# Fitting a minibinder to a Strongyloides NTR domain

A loop tyrosine, offering both a broad ring and a hydrogen-bonding hydroxyl, stood out at this site on an NTR domain-containing protein from Strongyloides. The site also took in a greasy N-terminal helix and an exposed strand. All structures and binding changes here came from computation, not measurement.

Target sequence: MRYLLKKIIFIILIIDFNFNYQIEGCDCMRIQLDDKNTYCLPEWISFVKILNKDVNMVYGTDEISQEEVGIKYTIKHLQILKKPKNIKNESLPNVITTASNTAMCGIDFLNVSDSYILSGQINSDNTLGINLCGGLVYNDDKINSMKKLRNYQKIIECS

Starting minibinder: MREEARALFEAAKEVLEEAEKEGAAKIKAYILKLPGGDLLLIFKLYYPDGTYSQVALRFRRRR

Backbone model:
């Protein structure tokens, strides 16, 4: 515990001395960590390229009151690693939505032209949903995560 | 400023202290520099019973 705190203090001191900040937090539900749960809990897992990013999206509201509710990413599936059994590969949605802020655990910082391993649920409007609680593979895990997920795709059956 | 660094440190300290109280056995921390100068600090908390949780702290740069 003390070593990790010292490392965090050191990193913070290097990076942040000259800036004003506001703090937002996302706290994720505690879940069982195992290979089957990692692969089976999300409805979809895919390696995607971000083609477009739209802010100020409104979902499920009428045409008169369009209010900002989230972020919309238009994506290309480079490799689908998991999909629902009742969906053919080409029919997985190409639109991802997420909350516009971190307090709601949104992933609002993906860059157009970049590629990411994402996972999540399928929304009732047939868009893909992501959040910070398991929806993004962080950079220093990406290579190992792709290898694991390809293996899981071969060997794991979800109920 | 020093006040900003202290706030950052205190928020991270609260996460780590709560993780210790809950019995976390292993903690991984990540820091991401986001476009626009924001920072995203991510704690992955691993527990002896085989569960895990995650806390993300976003530090937004004021203009």
């Amino acid at each position: 515990m003390r070593y990790l705190l010292k490392k965090i203090i050191f990193i913070i001191l290097i990076i942040d001395f000259n800036f004003n900040y506001q703090i937002e937090g996302c706290d994720c539900m505690r879940i069982q960590l195992d290979d089957k749960n990692t692969y089976c809990l999300p409805e979809w897992i895919s390696f995607v390229k971000i083609l477009n990013k739209d802010v100020n999206m409104v979902y499920g509201t009428d045409e008169i009151s369009q209010e900002e509710v989230g972020i919309k990413y238009t994506i290309k599936h480079l490799q689908i690693l998991k999909k629902p059994k009742n969906i053919k590969n080409e029919s997985l949605p190409n639109v991802i939505t997420t909350a516009s802020n971190t307090a709601m655990c949104g992933i609002d910082f993906l860059n157009v032209s970049d590629s990411y391993i994402l996972s999540g649920q399928i929304n009732s409007d047939n868009t893909l949903g992501i959040n910070l609680c398991g929806g993004l593979v962080y950079n220093d895990d990406k290579i190992n995560s792709m290898k694991k997920l390809r293996n899981y795709q071969k060997i794991i059956e979800c109920s | 400023m020093r006040e900003e660094a202290r706030a950052l440190f205190e928020a991270a300290k609260e996460v780590l202290e709560e993780a210790e109280k809950e019995g976390a056995a292993k903690i991984k921390a990540y820091i991401l520099k986001l476009p626009g100068g924001d920072l995203l600090l991510i704690f992955k908390l691993y527990y002896p019973d085989g569960t895990y949780s995650q806390v993300a702290l976003r530090f937004r740069r004021r203009r």

The binder had a helix and three strands, the third pairing backbone to backbone with the target from Asn20 to Leu33. Each design was made from the best one so far, called the template, and compared with it. Replacements always refer to binder residues.

## Ile27→Val

Ile27, in the first strand, rested against target Met1. The substitution was predicted to be neutral for affinity, leaving the starting design as the template. Valine kept Met1 and also touched target Leu4, so a smaller branched side chain apparently sufficed.

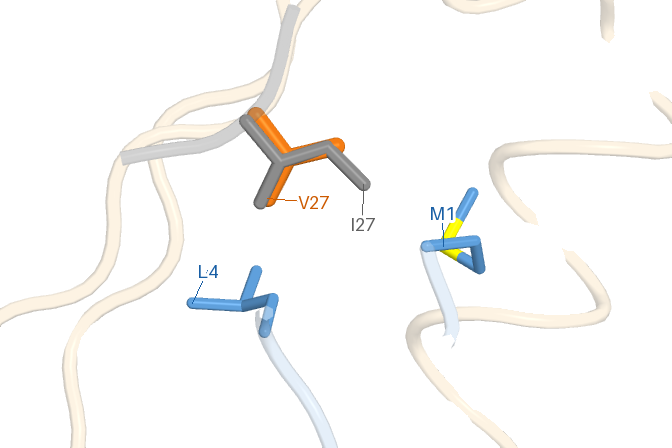
Ile27→Val beside target Met1 and Leu4, with the old side chain gray, the new one orange and target residues blue. The close-ups each come from a single predicted structure, whose polar contacts are dashed; the text goes by what most predictions agree on, which may be fewer bonds.

## Asp49→His and Val55→Glu

Asp49, in a loop, formed a salt bridge with target Arg30, while Val55 in the third strand grazed target Cys26 and Asp27. Predicted affinity after these replacements turned out lower, and the model could not place the binder reliably. Losing the bridge or bringing an acid near Asp27 could each have hurt, but neither was tested alone.

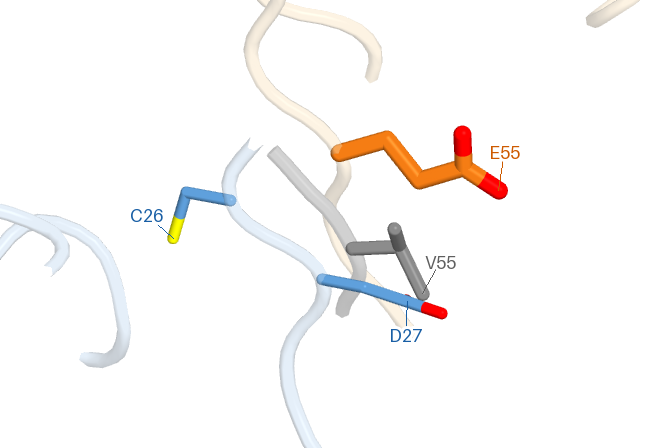
Val55→Glu with target Cys26 and Asp27.

## Phe9→Tyr and Tyr47→Phe

Phe9 in the helix touched target Leu5 and Ile9, and Tyr47 in the second strand lay against target Arg30. Once both were replaced, the modelled interaction was about as strong as the template's. Tyr9 kept Ile9, binder Lys13 picked up Leu5, and Phe47 still met Arg30. The rings probably mattered more than the hydroxyls.

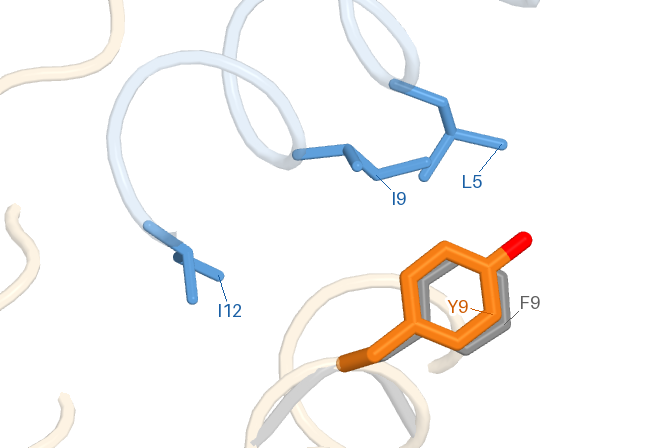
Phe9→Tyr with target Leu5, Ile9 and Ile12.

## Leu41→Ala and Arg58→Gln

Leu41 in the second strand only brushed target Ile8. Arg58 in the third paired its backbone with target Glu24, packed and hydrogen-bonded against Thr102, and formed a salt bridge with Asp108. The double substitution reduced predicted affinity, and no trustworthy pose emerged. Glutamine could not supply the salt bridge, though trimming Leu41 may also have loosened the binder's fold.

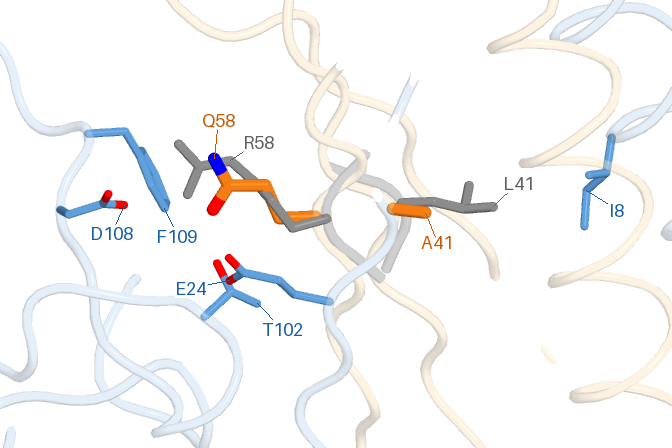
Arg58→Gln and Leu41→Ala laid onto the earlier pose, with target Ile8, Glu24, Thr102, Asp108 and Phe109.

## Arg58→Lys

This design changed only Arg58, the partner of target Glu24, Thr102 and Asp108. Computed affinity came out lower, again without a dependable binding geometry. Positive charge alone was apparently insufficient. Arginine's longer reach and flat guanidinium group, which can donate hydrogen bonds in several directions, probably let it engage Thr102 and Asp108 together.

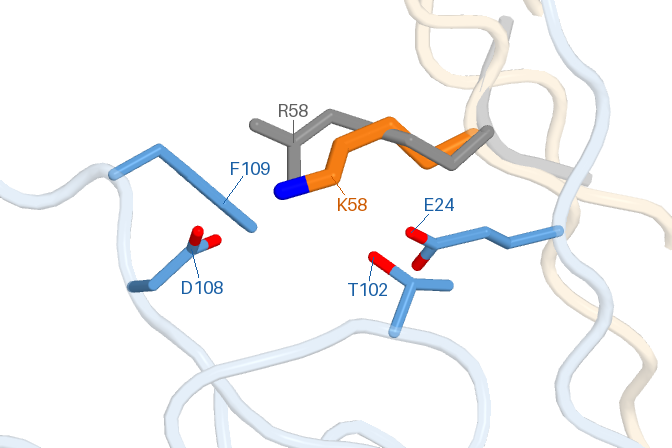
Arg58→Lys laid onto the earlier pose, with target Glu24, Thr102, Asp108 and Phe109.

## Leu39→Tyr

Leu39, in the second strand, contacted target Ile15. With tyrosine there, the predicted interaction was preserved at roughly the template's level. The ring retained Ile15 and reached target Tyr21, while binder Leu8 gained Ile23. There seemed to be room for a larger residue, but little reward.

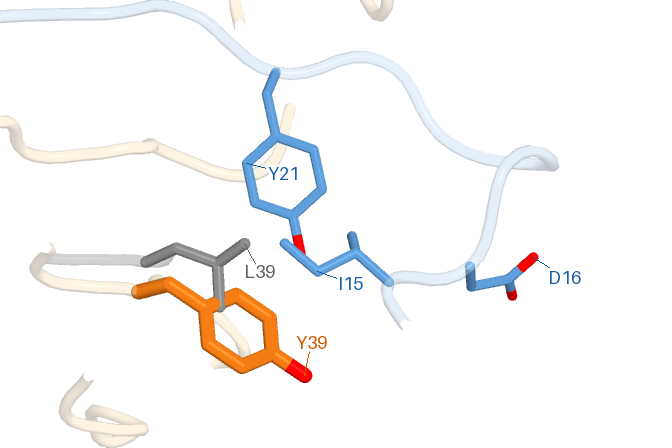
Leu39→Tyr with target Ile15, Asp16 and Tyr21.

## Ile31→Arg

Ile31 in the first strand leaned on Ile11 of the target helix. The substitution had little effect on predicted affinity. Arginine found no lasting partner on the target, suggesting that this hydrophobic contact was dispensable.

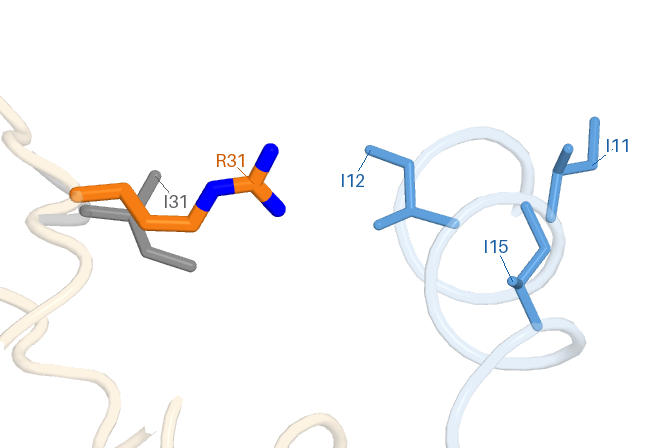
Ile31→Arg with target Ile11, Ile12 and Ile15.

## Leu16→Ile

Leu16 in the binder helix sat against target Leu5. Modelled affinity following the replacement was essentially unchanged. Isoleucine touched target Met1 and Leu4 as well as Leu5, but the two isomers probably covered this greasy patch about equally well.

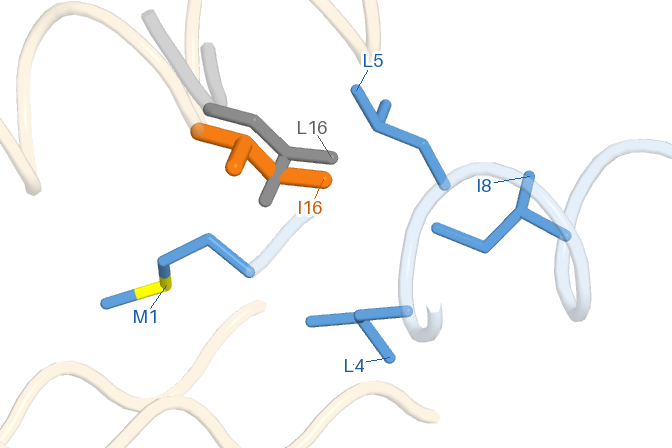
Leu16→Ile with target Met1, Leu4, Leu5 and Ile8.

## Tyr30→Lys

Tyr30, in the first strand, lay against target Asp140. Once lysine was introduced, the computed interaction stayed about the same. Lys30 formed a salt bridge with Asp140, which may simply have offset the lost ring packing, since water competes strongly for exposed charges.

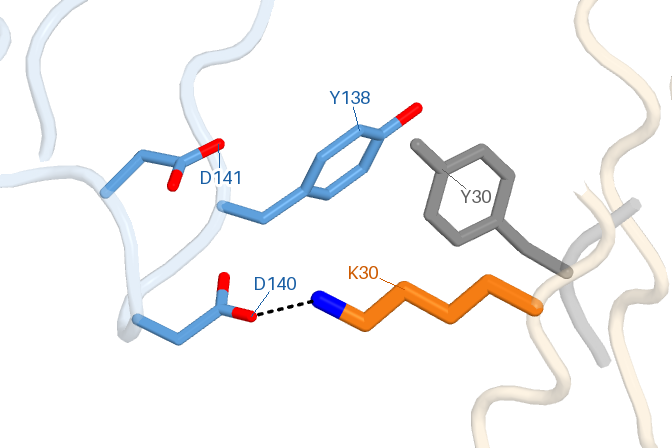
Tyr30→Lys with target Tyr138, Asp140 and Asp141.

## Arg58→Glu

The template was still the starting design, with Arg58 contacting target Glu24, Thr102 and Asp108. The glutamate substitution reduced predicted affinity. Glu58 kept the backbone pairing and the Thr102 contacts, but placed negative charge near Glu24 and Asp108, and binder Arg60 stopped packing against Glu24. Repulsion likely compounded the loss of the guanidinium group.

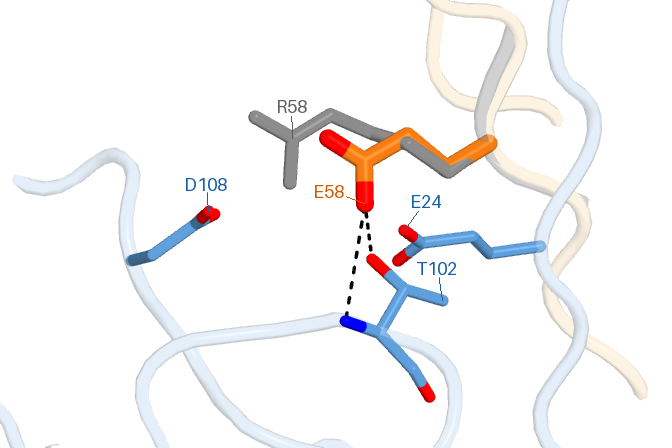
Arg58→Glu with target Glu24, Thr102 and Asp108, the old binder laid onto the new pose.

## Glu4→Tyr

Glu4, early in the helix, skimmed target Phe19, Asn20 and Tyr21. Predicted affinity with tyrosine turned out much the same. The ring settled against Tyr21 and the binder shifted, gaining contacts such as Arg6 with target Phe19 while losing others, including Leu39 with target Ile15. Gains and losses may have cancelled.

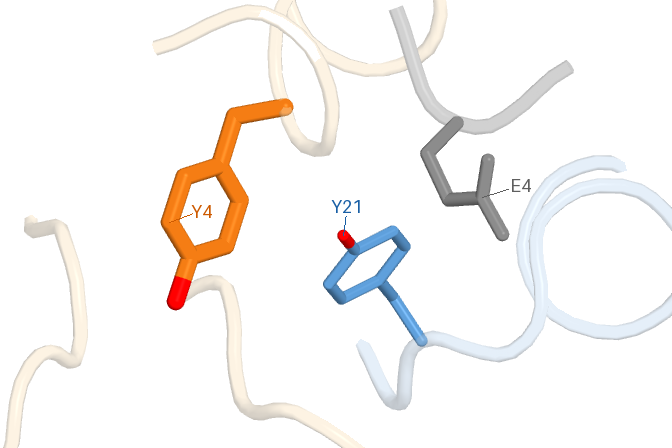
Glu4→Tyr with target Tyr21, the old binder laid onto the new pose.

## Phe59→Ala

Phe59, in the third strand, pressed against target Ile23. Once it was cut back to alanine, the predicted interaction was strengthened, and this design became the template.

Ala59 made only glancing contact with target Gln22 and Ile23. Binder Ala7 now met Ile23, and Tyr30 reached target Tyr138 and hydrogen-bonded to Asp141, while contacts with target Ile11 and Ile15 lapsed. The bulky ring may have hindered seating of the binder, although the contacts alone did not establish that.

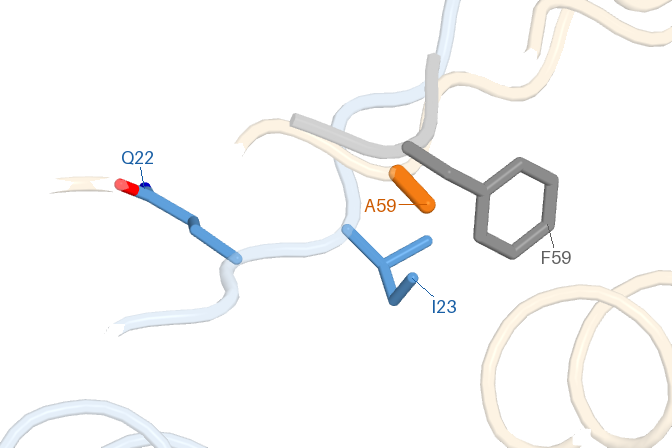
Phe59→Ala with target Gln22 and Ile23, the old binder laid onto the new pose.

## Tyr47→Gln

Tyr47 rested on target Arg30 in the Ala59 template. The glutamine substitution lowered modelled affinity. Gln47 still touched Arg30, but the binder moved, and its Ile42 and Lys44 came away from target Tyr138. Because phenylalanine had been tolerated here in an earlier paired replacement, an aromatic face against the arginine probably helped hold the orientation.

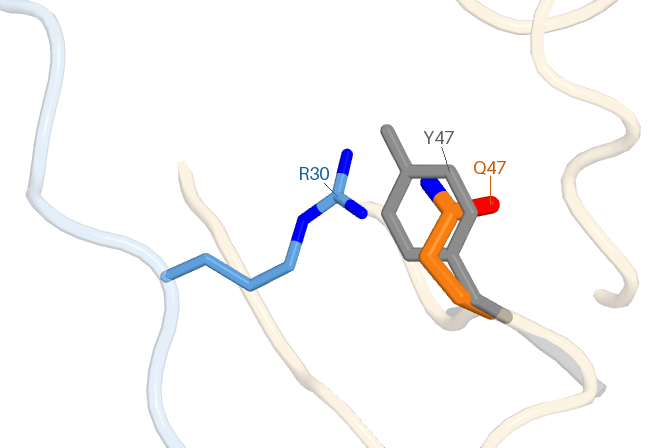
Tyr47→Gln with target Arg30, the old binder laid onto the new pose.

## Ala56→Phe

Ala56, midway along the third strand, engaged target Cys26 through backbone hydrogen bonding alone. Predicted affinity following the replacement turned out higher, and the template now carried both Phe56 and Ala59.

Phe56 kept the backbone bond and packed against target Cys26, Cys28 and Leu132. It likely covered a nonpolar patch that alanine was too short to reach, outweighing the loss of Tyr30's recently gained contacts.

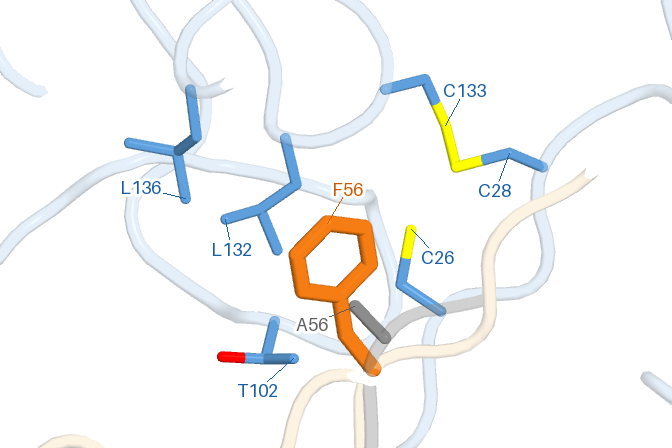
Ala56→Phe with target Cys26, Cys28, Thr102, Leu132, Cys133 and Leu136.

## Glu3→Asp

Glu3, near the start of the helix, had no persistent contact with the target. Once it was shortened to aspartate, the predicted interaction remained comparable to the template's. Asp3 made no steady contact either, as one would expect of a similar acid away from the interface.

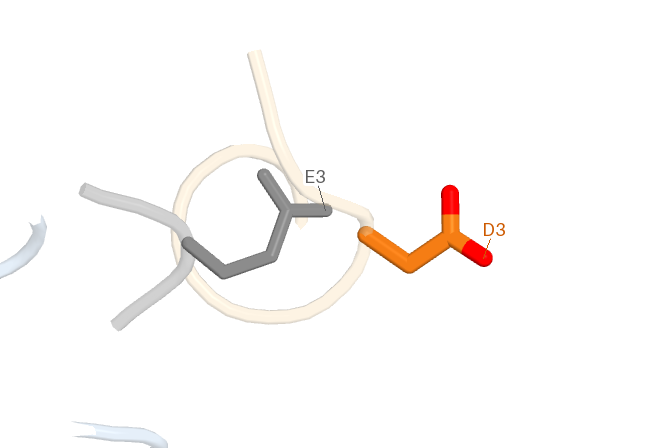
Glu3→Asp with the old binder laid onto the new pose and no target residue near enough to draw.

## Arg58→Asp and Arg62→His

Arg58 still contacted target Glu24, Thr102 and Asp108, while Arg62 in the tail lay against target Asn20 and Tyr21. Together the substitutions reduced computed affinity, so neither was kept.

Asp58 retained Thr102 but lost the Asp108 bridge and put a like charge beside Glu24. His62 hydrogen-bonded to target Gln22 and the Asn20 backbone. The earlier results made position 58 the likelier cause, though the histidine's effect was not isolated.

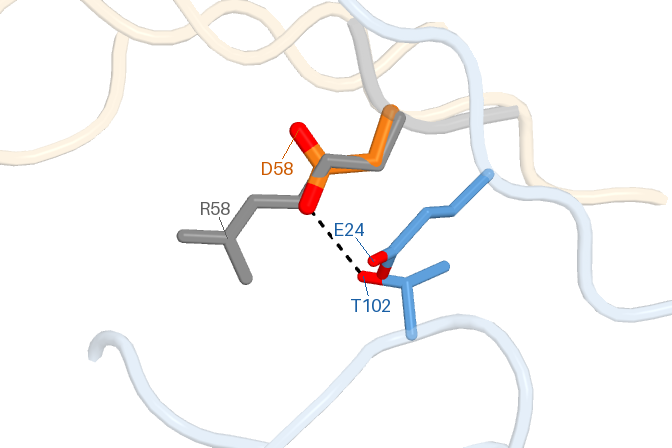
Arg58→Asp with target Glu24 and Thr102, the old binder laid onto the new pose.

## Ala7→Glu and Lys44→Glu

In this template, Ala7 in the helix had no stable target contact, and Lys44 in the second strand formed a salt bridge with target Asp140. Predicted affinity after both replacements turned out higher, and both were carried forward.

Glu7 only grazed target Tyr21 and Ile23, while Glu44 hydrogen-bonded to Tyr138. Binder Arg2, Leu16 and Tyr30 also gained contacts with target Phe17, Leu4 and Tyr138, respectively. Closer engagement of Tyr138 may have helped, but neither replacement could be credited alone.

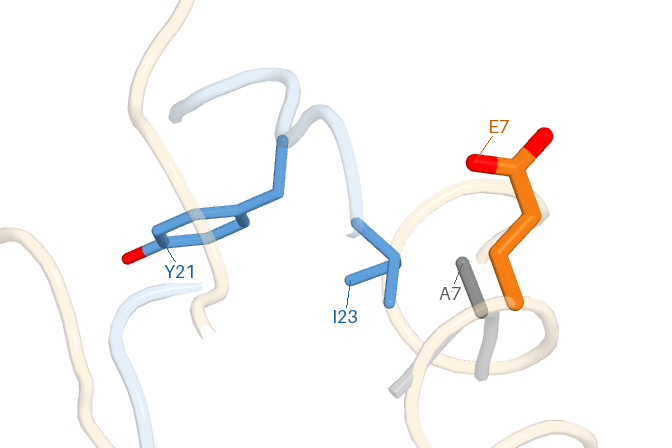
Ala7→Glu with target Tyr21 and Ile23, the old binder laid onto the new pose.

## What this target wants

The best design combined Ala7→Glu, Lys44→Glu, Ala56→Phe and Phe59→Ala. It was predicted to bind far better than the starting design, with a confidently modelled interface.

Final sequence: MREEARELFEAAKEVLEEAEKEGAAKIKAYILKLPGGDLLLIFELYYPDGTYSQVFLRARRRR

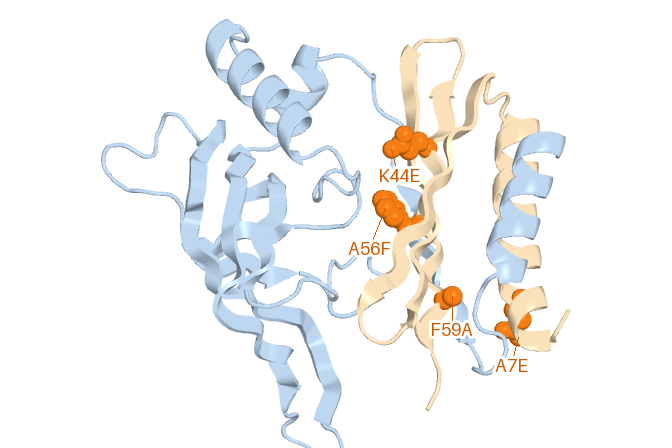
The final complex, with the target pale blue, the binder pale orange and side chains that differ from the start as orange spheres.

The predictions favored a binder whose third strand paired along the target backbone, with side chains sized to each spot. They preferred phenylalanine to alanine at binder position 56, against target Cys26, Cys28 and Leu132, but the reverse at 59. They favored arginine at 58, beside target Thr102 and Asp108, and an aromatic ring at 47 against target Arg30. Target Tyr138 was met by binder Tyr30, Ile42, Phe56 and hydrogen bonds from Gln54 and Glu44, although Glu44 was only tested alongside Glu7.

Hydrophobic binder residues covered the target helix, where positions 9, 16, 27, 31 and 39 tolerated the replacements tried without a predicted gain. The models argued against lysine or an acid at 58, glutamine at 47, and the combination of His49 with Glu55. Above all, they favored keeping Arg58, since every design that replaced it was predicted to bind less well.